The target is a Zn-dependent hydrolase.

Target sequence: MQEPFRVWKDIYAIGGPDLSHPYDCSVYLVVCGSDLALIDCGAGESFHRLVSNIRYLGFKAEDVSIVIATHAHIDHIGALYRFREQCGARVVAHELEAKAIETGKGTGAEMYGVGYTPCQVDTKLSGPEEALQCGNVELRAVHIPGHTPGSIAVYLDIGKRILFGQDIHGPYFLPGSDITDAKLSLQKLIDLRADILCEGHFGIYQPASEVKRYIEGYLYGLYS

Starting minibinder: MKVTHMTRRAHRKNLEKQFDFLRRHVEETGDIDAIKASMRLFRNDPEGYEMLEKIYREFKRRQ

Backbone model:
Amino acid sequence: MQEPFRVWKDIYAIGGPDLSHPYDCSVYLVVCGSDLALIDCGAGESFHRLVSNIRYLGFKAEDVSIVIATHAHIDHIGALYRFREQCGARVVAHELEAKAIETGKGTGAEMYGVGYTPCQVDTKLSGPEEALQCGNVELRAVHIPGHTPGSIAVYLDIGKRILFGQDIHGPYFLPGSDITDAKLSLQKLIDLRADILCEGHFGIYQPASEVKRYIEGYLYGLYS
Amino acid sequence: MKVTHMTRRAHRKNLEKQFDFLRRHVEETGDIDAIKASMRLFRNDPEGYEMLEKIYREFKRRQ
């Protein structure tokens, strides 16, 4: 199991198959002055490892004030309840994902044989792009339907544009997926001109030309 | 600034995890075309493409 690491300035990777648990998506941490933000939270069984990784980096898990769920699949949302209850974090998700997060239906938890504890969504996003404040940092959530109806990406500008894309590779054949939406969403992400892409399963891409090439690969695959 | 590469083993495990959803979908619906669509999506990932080719052949044999 590898140690958590810095991506760029106040951005860290703290979770994923090599960092926390085989079932986890990539989990990213943003330092927001004295607060912390998480982008997703793994499949649930890794909660204590994620806390340990935060502490390894010299931070307090109790300072996680926001967890942003990019969409309602088990490998992204599994520890939302734990972070909300044990760290006091606010849970942020798109309104179209909130029912699954709050009821546990449609999360795919059965695929891994894990339990999921339903969790309230404290902030439900509905616009094409919305600002989220974490301490002294502005994060921007962008609605990118395609993989799921309420999928979001998150970006911030901190000397470079850092994009948390998570599952922009799909799949796009699931109930609620939409290829027409996915095409528009991938083009929207290309147009952001991010310098670094933090992907939900397939690593970290830079510089901006590699980010563009990576996203274009999936876009062109949808047109093929 | 330092960026860590995903290991080849971890990359393969992630592909397996993602493609398990595809296998289940095809098993439940018979939508073998989803495999071909996925191959087009993963055309720039040789390991992913190879795995999808094997999955496609597996389901074609059942026809």

All structures here are computed, so every effect on binding is a prediction, not a measurement.

What happens with H25Q and S38F, when the binder's His25 (first helix) rests on target Phe173 and its Ser38 (second helix) grazes the same ring?

Prediction: The mutant is predicted to bind worse than the start, which remains the current lead. It cannot be placed reliably on the target, and neither change can be blamed alone.

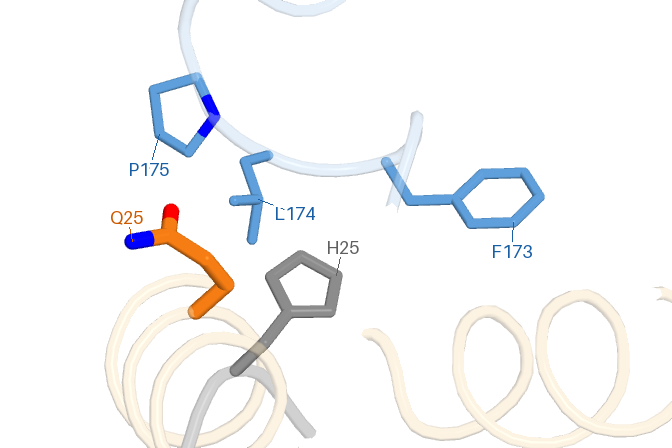
H25Q near target Phe173, Leu174 and Pro175, with the old side chain gray, the new one orange and target residues blue. Each close-up shows one of several predicted models, with close polar atoms joined by dashes; the description keeps to bonds found in a majority of the models.

The binder's Leu22, in the first helix, also lies against target Phe173. What does L22F do?

Prediction: The predicted effect is negative. No dependable binding geometry emerges, but a rigid ring may fit poorly in the space leucine fills.

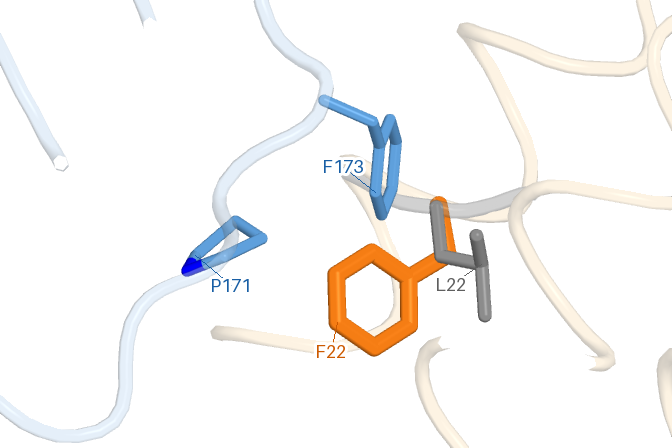
L22F beside target Pro171 and Phe173.

How does F42D fare, replacing a second-helix ring that contacts target Phe202 and Tyr218?

Prediction: It is predicted to impair binding greatly. The mutant's placement is uncertain, though a short, charged side chain probably suits these aromatic neighbors poorly.

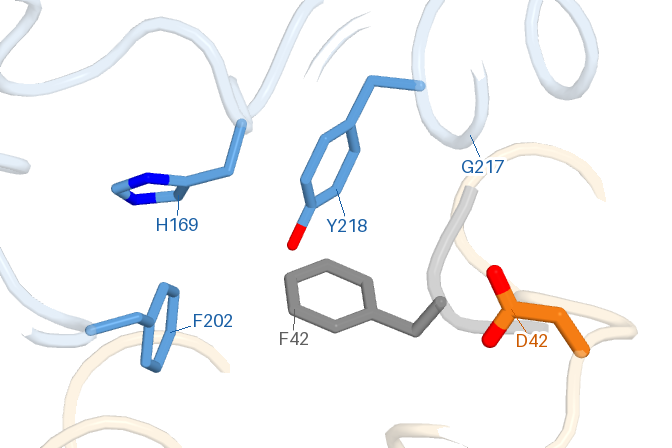
F42D laid onto the earlier pose, near target Phe202 and Tyr218.

Phe21 and Arg24, in the binder's first helix, both touch target Met111. What follows from F21R with R24E?

Prediction: This mutant is predicted to bind far worse, and its position on the target is unresolved. Lost nonpolar contact with Met111 is a plausible cause, but the two changes cannot be separated.

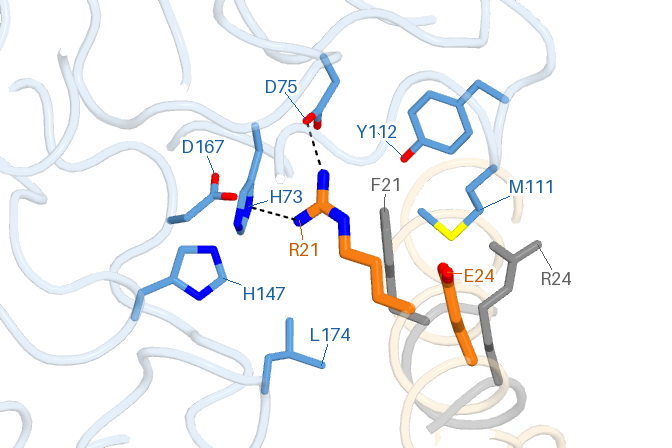
F21R and R24E with target residues including Met111, Tyr112 and Leu174.

What about H11M with R43K, where the binder's first-helix His11 leans on target Phe202 and its loop residue Arg43 hydrogen-bonds to target Ser224?

Prediction: The predicted effect is strongly negative. Without a trustworthy model of the complex, the cause could be the lost ring, the lost arginine or both.

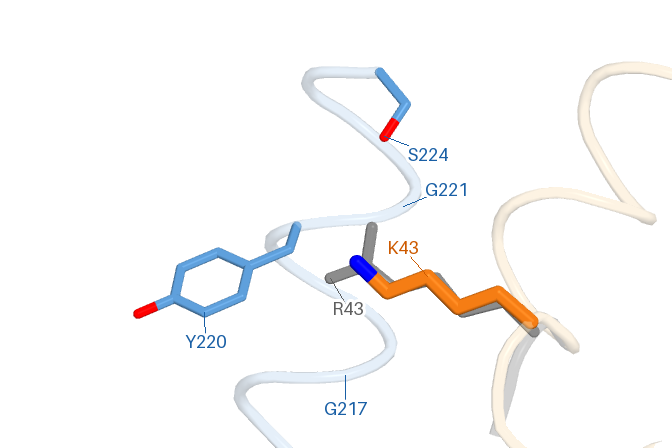
R43K laid onto the earlier pose, near target Tyr220 and Ser224.

The binder's loop residue Met6 contacts target Phe202, while its Ser38 skims target Phe173. What do M6Q and S38E do together?

Prediction: They are predicted to improve binding greatly, and this mutant becomes the current lead. Gln6 keeps the Phe202 contact and adds a hydrogen bond to the backbone of target His201. Glu38 only brushes target Pro171 and Phe173, and binder Leu41 loses target Tyr172. The new hydrogen bond may contribute, though this pair does not isolate it.

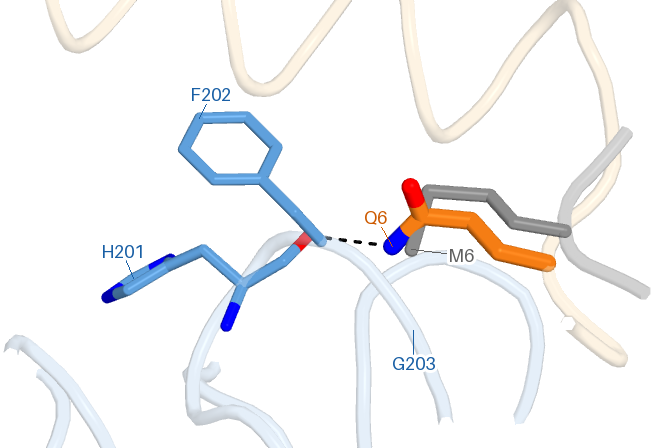
M6Q beside target His201, Phe202 and Gly203.

With binder Gln6 now engaging target His201 and Phe202, what does Q6Y bring?

Prediction: The predicted effect is about neutral, so the current lead keeps glutamine. Tyr6 makes the same backbone hydrogen bond and touches target Phe202 and Gly203, suggesting that either residue can do the job.

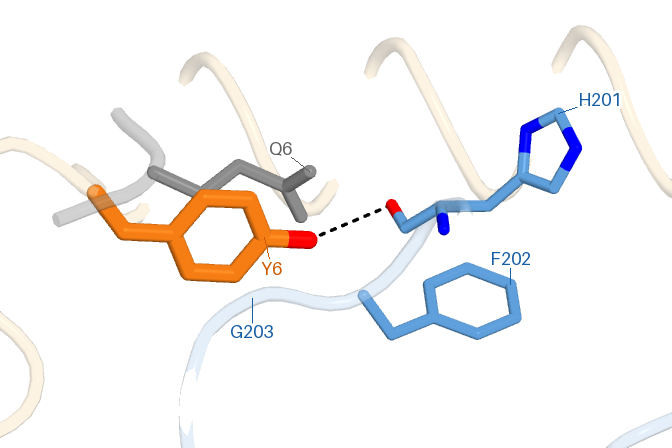
Q6Y beside target His201, Phe202 and Gly203.

Leu41, in the binder's second helix, nestles against target Tyr218, Gly221 and Leu222. How does L41K compare?

Prediction: The mutant is predicted to bind far worse. Lys41 keeps Tyr218 and hydrogen-bonds to the backbone of target His169, but leaves Gly221 and Leu222, while binder Phe42 loses Tyr218. New backbone bonds from the binder's N-terminus apparently cannot offset putting a charge in a nonpolar patch.

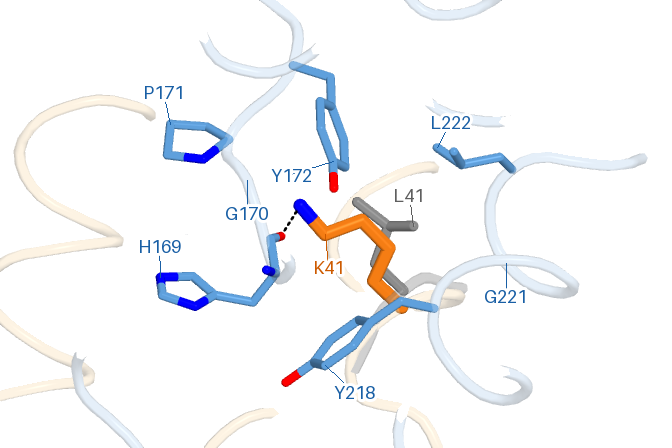
L41K among target residues including His169, Tyr218, Gly221 and Leu222.

What if R24F and E38M are combined, given that binder Arg24 touches target Met111 and binder Glu38 just reaches target Pro171 and Phe173?

Prediction: The predicted effect is strongly negative. Met38 settles onto Pro171 and Phe173, but Phe24 finds no lasting partner. Losing the Met111 contact may matter, as may replacing two charged residues with greasy ones.

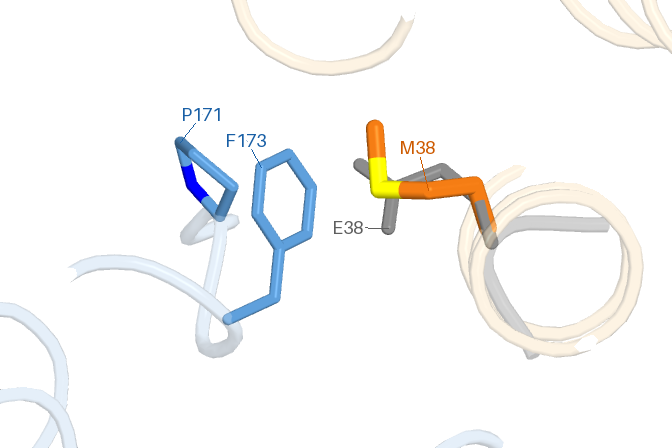
E38M beside target Pro171 and Phe173.

What does L22W do to the binder leucine that rests on target Phe173?

Prediction: It is predicted to impair binding severely. Trp22 contacts target Pro171 and Leu174 instead, and binder His25 also loses Phe173. Together with L22F, this suggests that aromatic bulk disturbs the fit here.

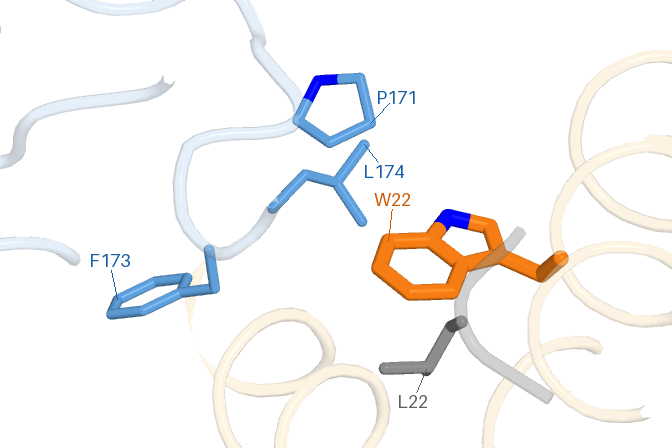
L22W with target Pro171, Phe173 and Leu174.

How does Q6S affect the binder loop, where glutamine bonds to the backbone of target His201 and touches target Phe202?

Prediction: This mutant is predicted to bind worse. Ser6 holds no consistent contact with the target, probably because it is too short to span the gap that glutamine and tyrosine bridge.

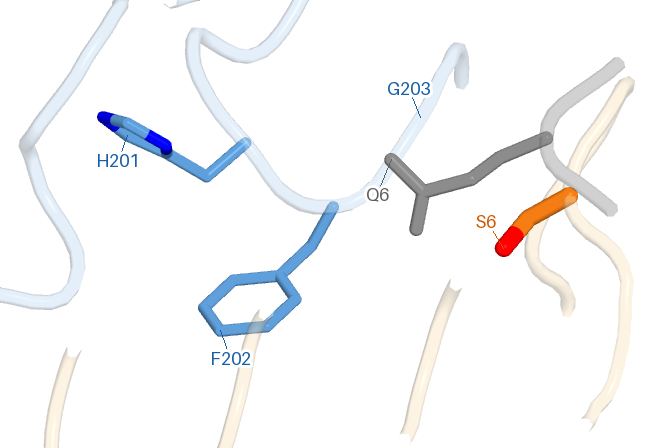
Q6S near target His201, Phe202 and Gly203.

The binder's His11 and His25 meet target Phe202 and Phe173, respectively. What comes of H11V with H25V?

Prediction: The pair is predicted to impair binding greatly, and no reliable arrangement emerges. Valine is short and a modest helix former, so either change might cost reach or stability.

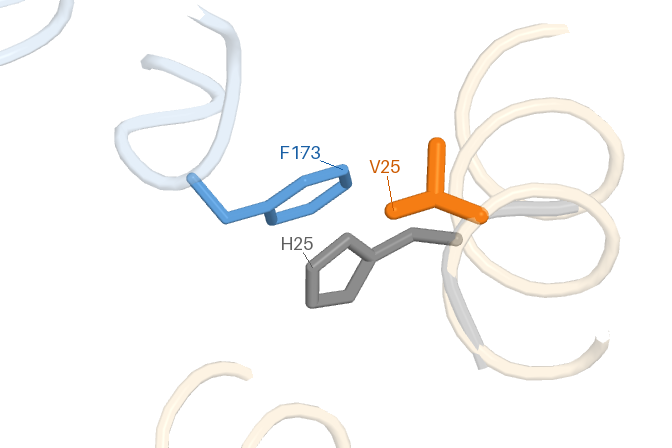
H25V laid onto the earlier pose, near target Phe173.

What about L15F with E38I, where the binder's first-helix Leu15 sits against target Phe202 and its Glu38 grazes target Pro171 and Phe173?

Prediction: The mutant is predicted to bind far worse. Its placement is too uncertain for contacts to explain the result or single out either change.

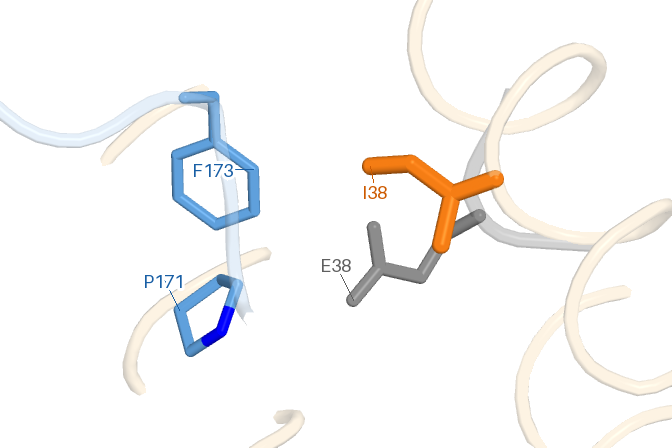
E38I laid onto the earlier pose, near target Pro171 and Phe173.

In the current lead, loop residue Arg43 has only faint contact with target Tyr220 and Ser224. What does R43W do?

Prediction: The predicted effect is strongly negative. Trp43 lies against target Gly217 and Tyr220 and hydrogen-bonds to the Gly217 backbone, while binder Val3 loses target Gln206. These contacts do not readily explain so large a drop.

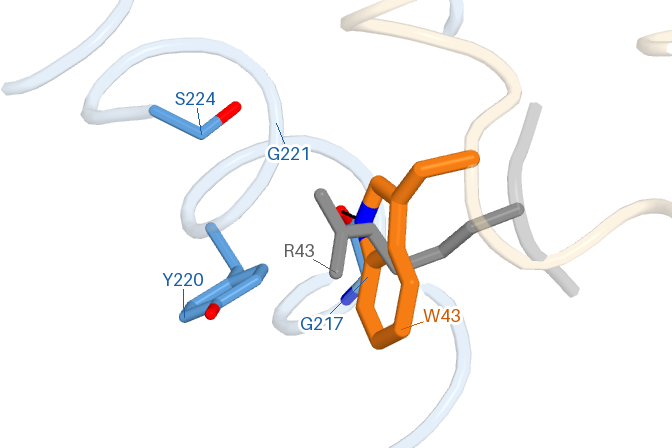
R43W with target Gly217, Tyr220, Gly221 and Ser224.

How does H11I fare alone, replacing the binder histidine that leans on target Phe202?

Prediction: It is predicted to bind far worse. Ile11 hardly reaches Phe202, and binder Gln6 loses its hold on both target His201 and Phe202. The flat histidine ring seems to support this whole cluster.

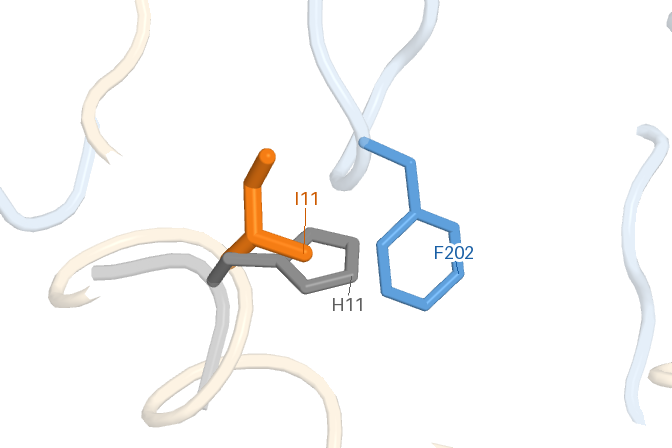
H11I beside target Phe202.

Lys13, in the binder's first helix, has no regular partner on the target. What follows from K13T?

Prediction: The predicted effect is positive, and the mutant becomes the current lead. Thr13 contacts target Pro17 and Pro22, and neighboring binder Asn14 gains a hydrogen bond to target His201. A compact side chain with a methyl group likely suits the proline rings better than a long, charged one.

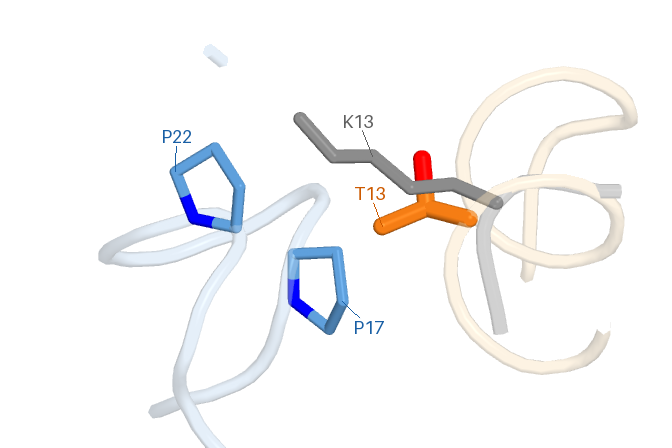
K13T beside target Pro17 and Pro22.

The best design overall carries M6Q, K13T and S38E. Its interface is modeled with confidence, and it is predicted to bind far better than the start.

Final sequence: MKVTHQTRRAHRTNLEKQFDFLRRHVEETGDIDAIKAEMRLFRNDPEGYEMLEKIYREFKRRQ

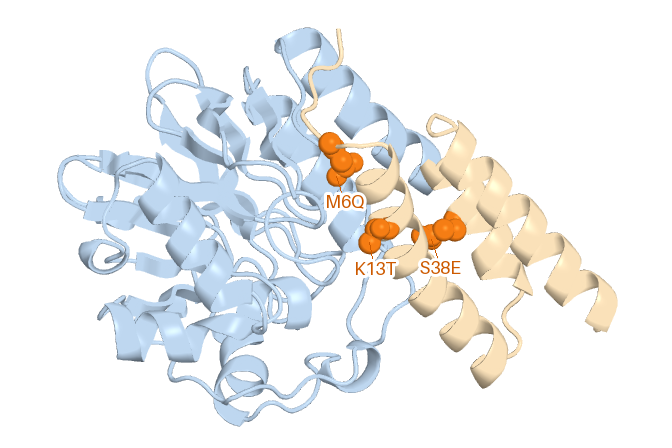
The whole final complex, with the target pale blue, the binder pale orange and the side chains changed by M6Q, K13T and S38E as orange spheres.

Against this target, the predictions favor surrounding its His201 and Phe202 with binder residues 6, 11, 14, 15 and 42. Position 6 does best with reach and hydrogen bonding, as in glutamine or tyrosine, position 11 with histidine, and position 42 with its aromatic ring. They also favor leucine at binder position 22 against target Phe173, leucine at 41 against target Tyr218, Gly221 and Leu222, and compact threonine at 13 against target Pro17 and Pro22. Binder Arg43 is best kept, as are Phe21, Arg24, His25 and Glu38, although the evidence for those four comes only from paired changes.

The predictions disfavor a charge like Lys41 or Asp42 on the binder's nonpolar face, aromatic bulk at 22, tryptophan at 43, a short side chain at 6 and a branched aliphatic one at 11.